Substitutions in a minibinder against a bacterial thioesterase-like protein

The target was a bacterial fluoroacetyl-CoA-specific thioesterase-like domain-containing protein.

Target sequence: MSTNDLKPGLKAEIVTTVDDRLVVKHMGGDGVLSTPNMIGLMERAGIEAVQSHLPEGHTTVGFEVHVKHFGATPKGKKVTVRAELLEVDGRKLRFKVEAHDEDKKVGEGTHRRAIIAIQRKE

Starting binder sequence: GFDVRRFARAVIREVVRDRIRRFLRSREERDEMPFRFRGRSVTVHLIRRDYGFVSVLVYVDNPEVPGEEDVMAFLVSEDSDL

Co-folded model of the target and the binder:
Amino acid sequence: MSTNDLKPGLKAEIVTTVDDRLVVKHMGGDGVLSTPNMIGLMERAGIEAVQSHLPEGHTTVGFEVHVKHFGATPKGKKVTVRAELLEVDGRKLRFKVEAHDEDKKVGEGTHRRAIIAIQRKE
Amino acid sequence: GFDVRRFARAVIREVVRDRIRRFLRSREERDEMPFRFRGRSVTVHLIRRDYGFVSVLVYVDNPEVPGEEDVMAFLVSEDSDL
């Protein structure tokens, strides 16, 4: 299993309910999905899109996010976050990322990750 | 059009570079710095991550779409060339 299995088009989706772990509550109410948590879900989707295509003992680390967050998702609503691999350049990967709630798109952009070897052997 | 990536790199290089370096040497878990830069409202969040990394999130207002903002995030460490 080499990086040759990594090709544009790999994708993953995360669906989750916005709960107290994911919200910011700065103008009253029960809160809305925070931008940092939306980004975390986007990063997670990128990891999921490619992890099974990496050599054993390897993972990715995110080194760039370039997104817009333009819609609020209230606590209790579902958010769907998608990542799709757009480009492979050596060990560097570029993803398209999107977030939608039940009603609307709420965020989108790109995310870059680098393949690394896991160094934590006993 | 507006190049938020280039703008965010300028924010890091010209405004918050020294603060990021101090944060990397500290034990702080997070920091937040709101300011204006080149006519835009900017907030920078620093968030400590695993393995000695820090996420640098740069939030920039978008005057073309009120209520919307652009976000650039970078992962840095003491070895990073800021």
């Amino acid at each position: 299993m080499s990086t040759n299995d990594l090709k544009p088009g790999l994708k993953a989706e995360i669906v989750t309910t916005v709960d107290d772990r994911l919200v910011v509550k700065h103008m009253g109410g029960d809160g809305v999905l925070s931008t940092p948590n939306m980004i975390g879900l986007m990063e997670r989707a990128g990891i999921e899109a490619v992890q099974s295509h990496l050599p054993e003992g390897h993972t990715t680390v995110g080194f760039e996010v370039h997104v817009k967050h333009f819609g609020a998702t209230p606590k209790g609503k579902k958010v769907t976050v998608r990542a799709e691999l757009l480009e492979v350049d050596g060990r560097k990967l570029r993803f398209k990322v999107e977030a939608h709630d039940e009603d609307k798109k709420v965020g989108e952009g790109t995310h870059r990750r680098a393949i690394i070897a896991i160094q934590r052997k006993e | 059009g507006f190049d938020v990536r280039r703008f965010a790199r300028a924010v890091i290089r010209e405004v918050v570079r020294d603060r990021i370096r101090r944060f990397l040497r500290s034990r702080e878990e997070r920091d937040e710095m709101p300011f204006r830069f080149r006519g835009r409202s900017v907030t920078v969040h620093l968030i400590r991550r695993d393995y000695g990394f820090v996420s640098v999130l740069v939030y920039v207002d978008n005057p073309e779409v009120p209520g919307e903002e652009d976000v650039m995030a970078f992962l840095v460490s003491e070895d990073s060339d800021l």

All the structures and binding effects described here came from computational prediction, and none was measured.

The first step changed the binder's valine 4 to isoleucine, in the first helix, where valine rested against the target's His66. Predicted affinity was essentially unchanged, so the starting design remained the reference, the best design so far. Isoleucine kept the His66 contact, and elsewhere binder His45 and Leu57 met target Pro36 and Ile39, apparently to little effect.

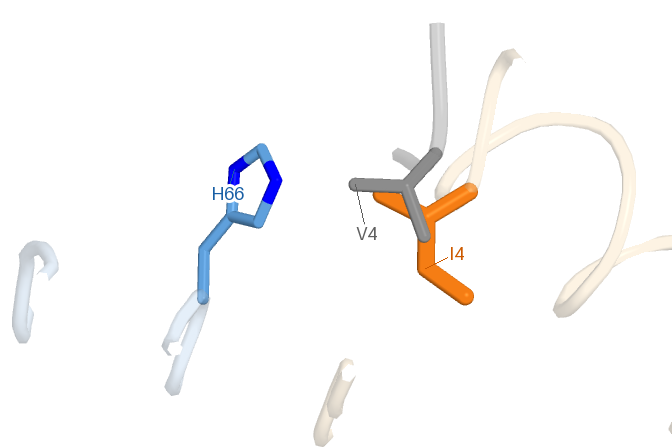
Valine 4 to isoleucine beside His66, with the old side chain in gray, the new one in orange and the target in blue. Each close-up shows one of several predicted models, with close polar atoms joined by dashes; a bond that most other predictions lack is treated as absent in the text.

The second step changed methionine 72 to alanine and alanine 73 to arginine, in the binder's fourth strand. Met72 had lain against target Glu64 and His66, while Ala73 touched target Val65 and shared a backbone hydrogen bond with it. The variant was predicted to bind more weakly and was dropped. It could not be placed reliably on the target. Lost packing, a bulky new charge or both may have been responsible.

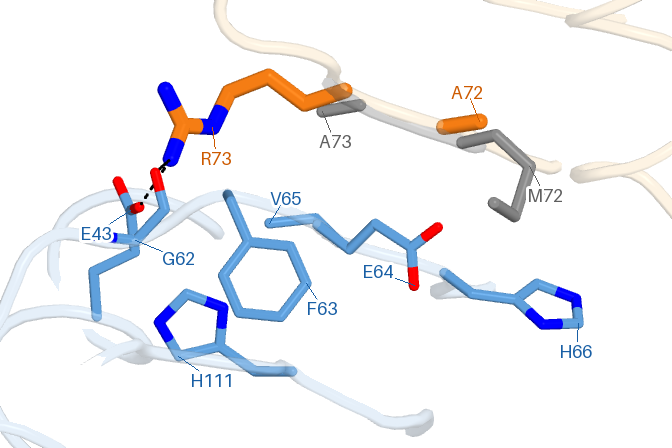
Methionine 72 to alanine and alanine 73 to arginine, near target Glu43, Glu64, Val65 and His66.

Next came glutamate 68 to phenylalanine, in a binder loop. The glutamate had formed a salt bridge with target Lys68 and leaned on target Phe70. This substitution was predicted to destabilize the complex, and the reference stood. Phenylalanine cannot form a salt bridge, but without a dependable model of the bound variant, the cause stayed uncertain.

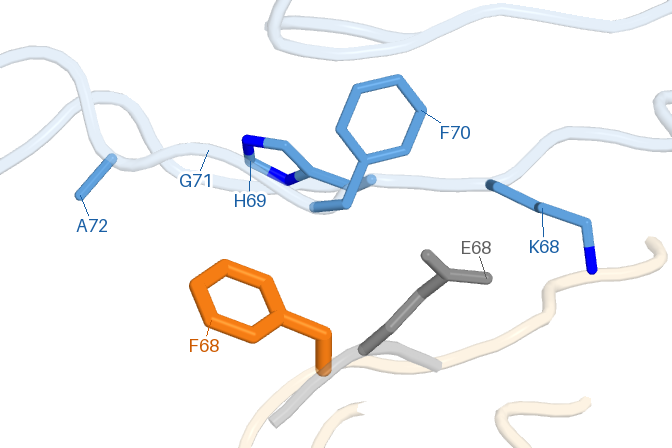
Glutamate 68 to phenylalanine, overlaid on the reference's pose near target Lys68, His69 and Phe70.

The fourth step took the binder's valine 71 to leucine. This fourth-strand valine had packed against target Val67, and their backbones were hydrogen bonded. Predicted affinity decreased sharply, and valine stayed. No convincing bound arrangement emerged. Valine branches close to the backbone and favors strands, so the longer leucine may have fitted the paired strands less comfortably.

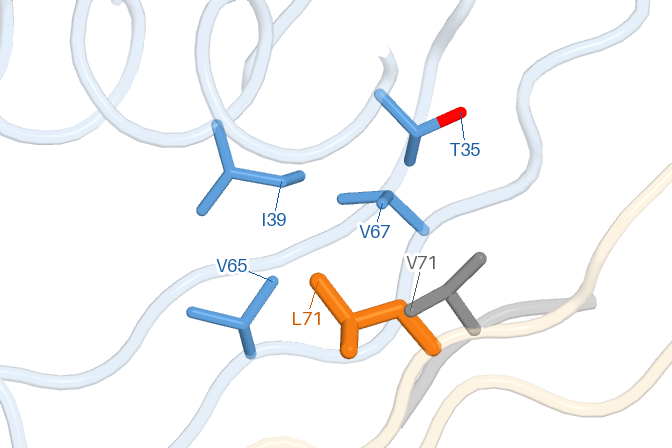
Valine 71 to leucine among target Thr35, Ile39, Val65 and Val67.

The fifth step combined glutamate 68 to histidine with alanine 73 to methionine, replacing the binder residue beside target Lys68 and Phe70 and the one paired with target Val65. The modelled interface improved, and this variant became the reference. His68 gave up the salt bridge but stayed against Phe70. Met73 kept the packing and backbone bond with Val65 and also reached target Glu64. Methionine plausibly filled space that alanine had left empty, although neither substitution could be credited alone.

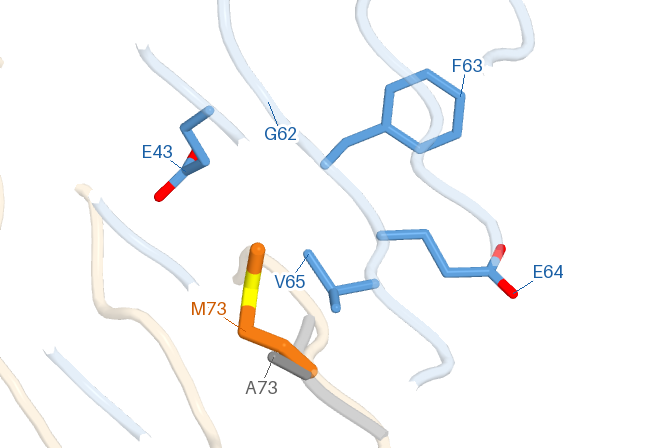
Alanine 73 to methionine beside target Glu43, Phe63, Glu64 and Val65.

Farther along the binder's fourth strand, the sixth step changed leucine 75 to valine, where leucine had touched target Phe63. The design was predicted to bind far more tightly and took over as the reference. Valine kept that contact and added a backbone hydrogen bond to Phe63. Elsewhere, binder Arg5 packed against target Glu64, and binder Ile47 and Leu57 against target Pro36. The smaller side chain probably let the strand settle closer to the target.

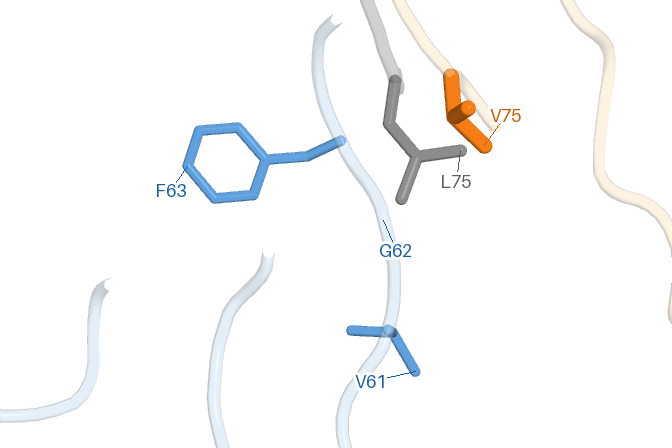
Leucine 75 to valine beside target Val61, Gly62 and Phe63.

The seventh step changed tyrosine 59 to valine in the binder's third strand, where the tyrosine had rested on target Thr35. Predicted affinity increased, and the substitution joined the reference. Valine still touched Thr35, while binder His45 met target Pro36 and binder Tyr51 met target Ile116 and Ile118. Binder Ile47 left Pro36, and binder Arg5 lost both its packing on target Glu64 and its closeness to the like-charged target Arg112. A compact side chain may have allowed the whole sheet to sit more favorably.

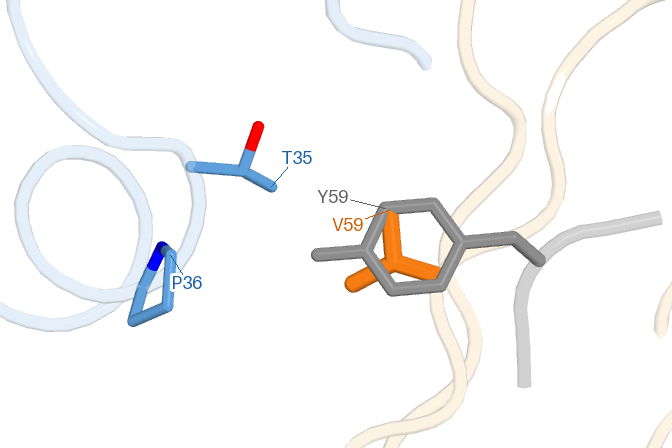
Tyrosine 59 to valine next to target Thr35 and Pro36.

Then came methionine 72 to arginine, at a binder position that now touched target His66. The variant was predicted to bind about as well as the reference, which was retained. Arginine also lay against His66, suggesting that its long hydrocarbon stem could stand in for methionine. Binder Val71 and Met73 picked up target Val65 and Gly62, respectively, while binder Val4 left His66.

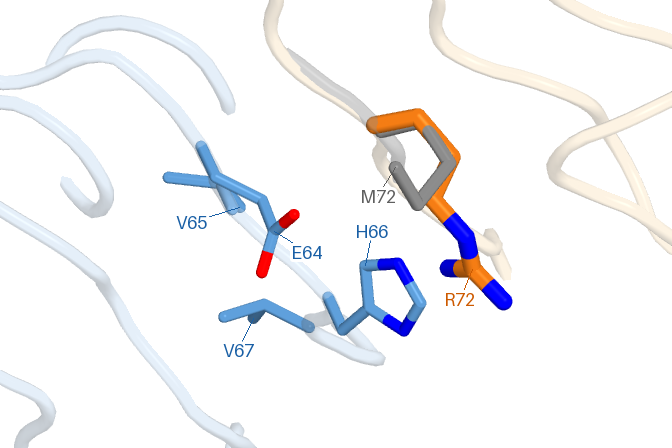
Methionine 72 to arginine across from target Glu64 through Val67.

The ninth step paired histidine 45 to phenylalanine, in the binder's second strand, with methionine 72 to glutamate. The old residues had touched target Pro36 and His66, respectively. Predicted affinity held about level, and neither substitution was kept. Both contacts survived, and Glu72 added a hydrogen bond to His66. Binder Arg5 replaced Val4 against His66, and binder Met73 reached target Glu43 and Gly62. The new hydrogen bond may have done little more than replace bonds to water.

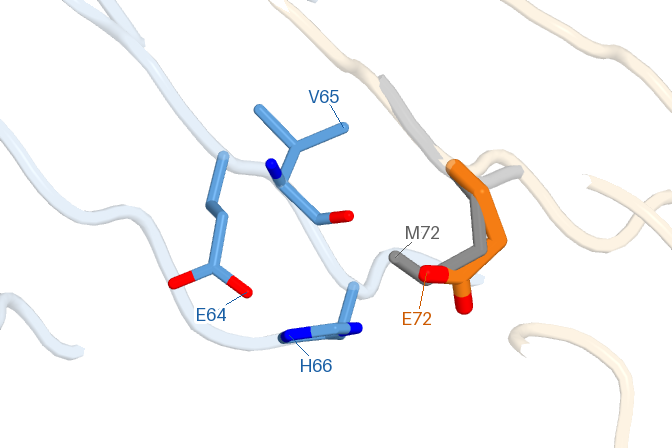
Methionine 72 to glutamate beside target Glu64, Val65 and His66.

The tenth step changed the binder's histidine 68 to phenylalanine and valine 71 to histidine. His68 had touched target Phe70, while Val71 sat against target Ile39 and Val67 and bonded to the latter's backbone. The modelled interface deteriorated severely, and the pair was discarded. The binder found no trustworthy placement. A polar ring in valine's hydrophobic niche was a plausible cause, though phenylalanine at 68 had also been unfavorable on its own.

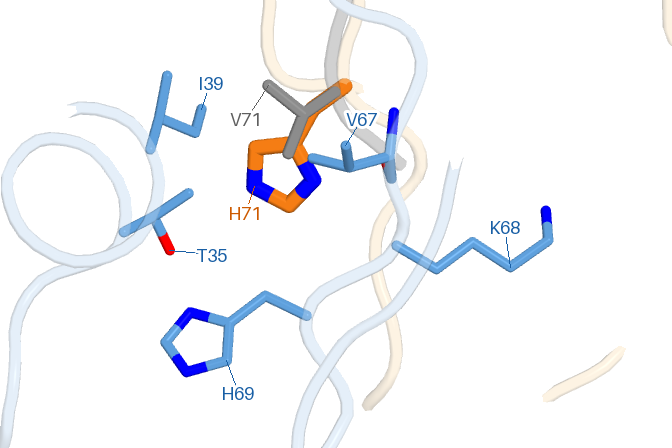
Valine 71 to histidine among target Thr35, Ile39 and Val67.

The eleventh step took methionine 72 to leucine and methionine 73 to isoleucine. Binder Met72 had touched target His66, and Met73 had stretched over target Phe63, Glu64 and Val65, with a backbone bond to Val65. This design was predicted to bind much worse, leaving the reference in place. Its position on the target was too uncertain to read contacts from. Branched side chains may have lacked methionine's ability to bend along the surface, but the two effects could not be separated.

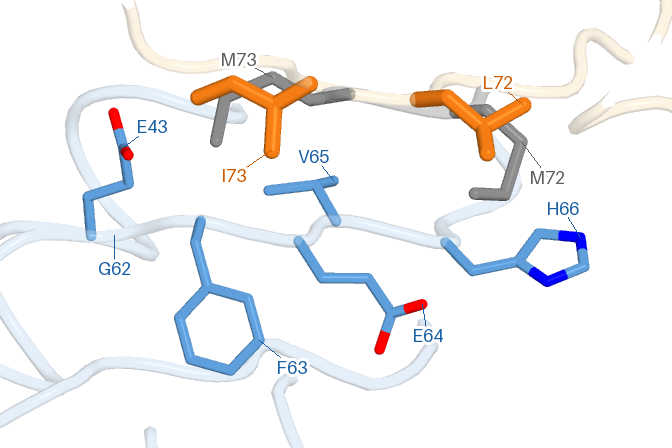
Methionine 72 to leucine and methionine 73 to isoleucine, facing target Glu43 and Gly62 through His66.

The twelfth step changed only the binder's methionine 73 to tryptophan, over the same target stretch from Phe63 to Val65. It was predicted to destabilize the complex greatly and was not adopted. Tryptophan kept the backbone bond and touched target Gly62, Glu64, Val65 and His111, but no longer Phe63. Binder Tyr51 also lost target Ile118, and binder Phe53 lost target Val61. The large, rigid ring seemed to make room for itself at the expense of packing elsewhere.

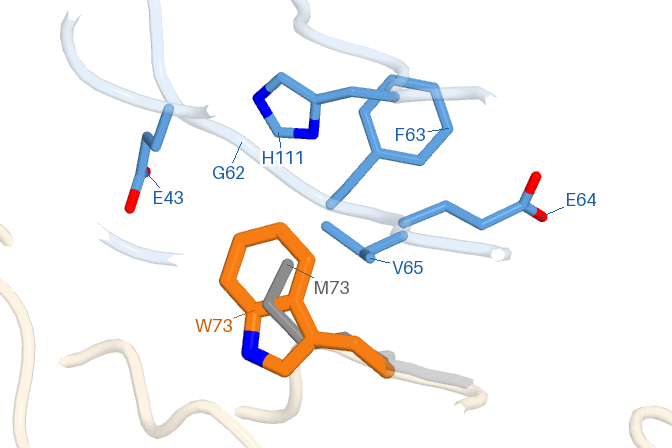
Methionine 73 to tryptophan near target Gly62 through Val65 and His111.

At the same binder position, methionine 73 to phenylalanine again replaced the side chain lying along target Phe63 to Val65. The variant was predicted to bind more weakly, so methionine stayed. Phenylalanine preserved all of methionine's contacts and added target Ile39, Glu43 and Gly62, so the contacts alone did not explain the loss. As with tryptophan, a stiff ring may have crowded a site suited to a flexible chain.

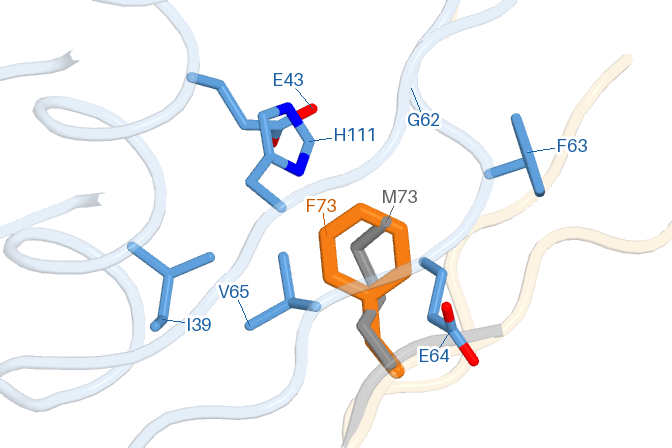
Methionine 73 to phenylalanine among target Ile39, Glu43 and Gly62 through Val65.

The fourteenth step combined histidine 68 to tyrosine with valine 75 to alanine. These binder residues had touched target Phe70 and Phe63, respectively. The modelled interface was about as good as before, and the reference was unchanged. Tyrosine lay against target Lys68 as well as Phe70. Alanine touched Phe63 and made the backbone bond to it, which valine no longer showed in the current reference. This fitted a preference for small residues at 75, although opposing effects could have cancelled.

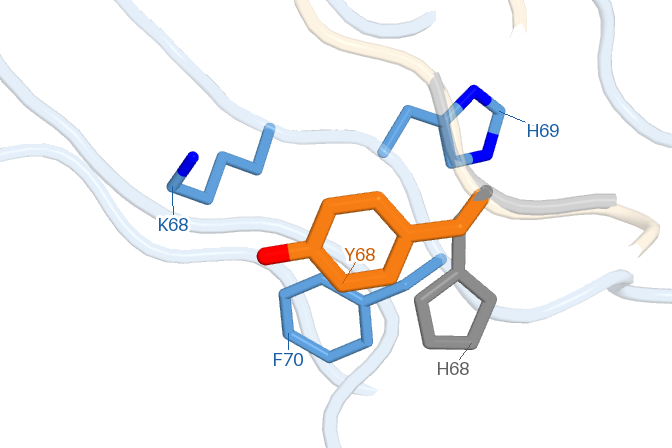
Histidine 68 to tyrosine beside target Lys68, His69 and Phe70.

The fifteenth step changed arginine 49 to glycine in the binder's second strand, where arginine had formed a salt bridge with target Glu43. Predicted affinity hardly moved, and the reference kept its arginine. Glycine made no lasting contact with the target, and binder Tyr51 lost target Ile118. The salt bridge apparently contributed little, as often happens when water competes for the charges.

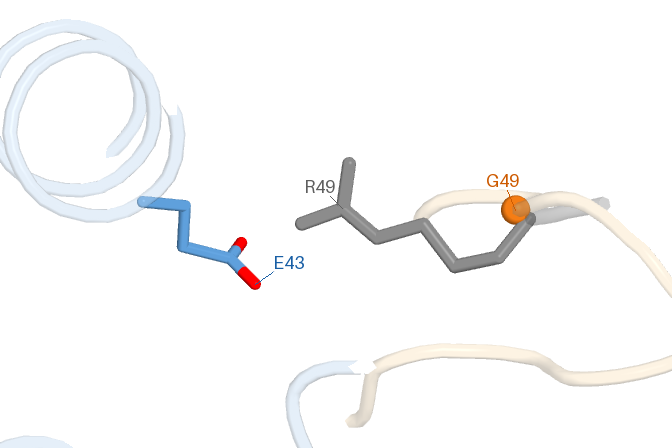
Arginine 49 to glycine opposite target Glu43.

The sixteenth step changed glycine 67 to tryptophan, in a binder loop where the glycine had only grazed target His69 and Phe70. The complex was predicted to be about equally stable, and the substitution was not carried forward. Tryptophan reached the target's Met27, Val32 and Ala72, while binder Tyr51 lost target Ile118. The new packing may have been offset by that loss or by strain in the loop.

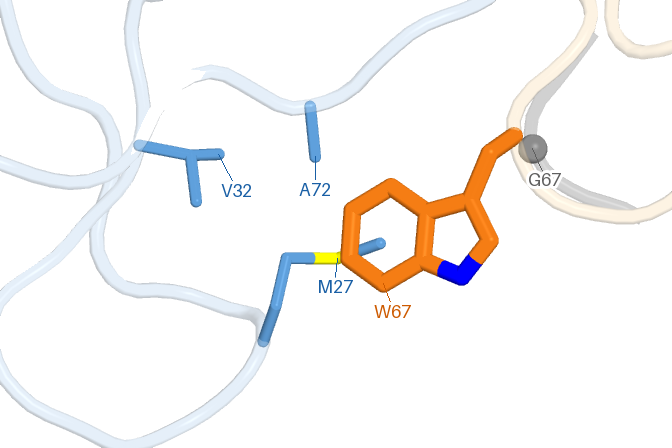
Glycine 67 to tryptophan near target Met27, Val32 and Ala72.

The best design overall was therefore the reference set at the seventh step. It carried glutamate 68 to histidine, alanine 73 to methionine, leucine 75 to valine and tyrosine 59 to valine. Its interface was modelled with confidence, and it was predicted to bind far more tightly than the starting design.

Final binder sequence: GFDVRRFARAVIREVVRDRIRRFLRSREERDEMPFRFRGRSVTVHLIRRDYGFVSVLVVVDNPEVPGHEDVMMFVVSEDSDL

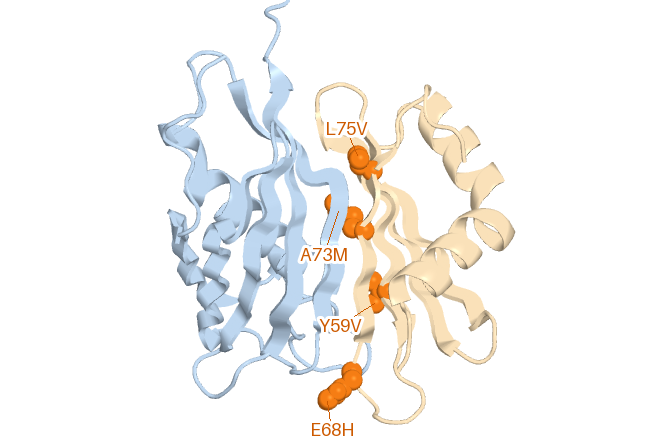
The whole final complex, with the target in pale blue, the binder in pale orange and the side chains that differ from the start as orange spheres.

Taken together, the predictions favored a binder whose fourth strand ran along the target's strand from Phe63 to His69, with backbone hydrogen bonds from binder Glu69, Val71 and Met73 to target His69, Val67 and Val65. On that binder strand they favored valine at 71, flexible methionine at 73, and a small residue at 75, either valine or possibly alanine. Against target Thr35, they preferred valine to tyrosine at binder position 59.

Around this core, binder His45 and Leu57 covered target Pro36, binder Tyr51 and Phe53 lay on the patch formed by target Thr59, Val61, Ile116 and Ile118, and binder Arg5 and Asp70 formed salt bridges with target Glu64 and Lys68. Binder positions 4, 45, 49, 67 and 72 each accepted a substitution without predicted gain. Position 68 was harder to read, since histidine and tyrosine were accommodated in paired substitutions while phenylalanine alone was unfavorable.

The predictions argued against leucine and probably histidine at binder position 71, aromatic rings at 73, and leucine at 75. They also disfavored alanine with arginine, or leucine with isoleucine, at 72 and 73. In these models, the target favored closely paired strands and hydrophobic side chains of modest size over larger ones that merely touched more of its surface.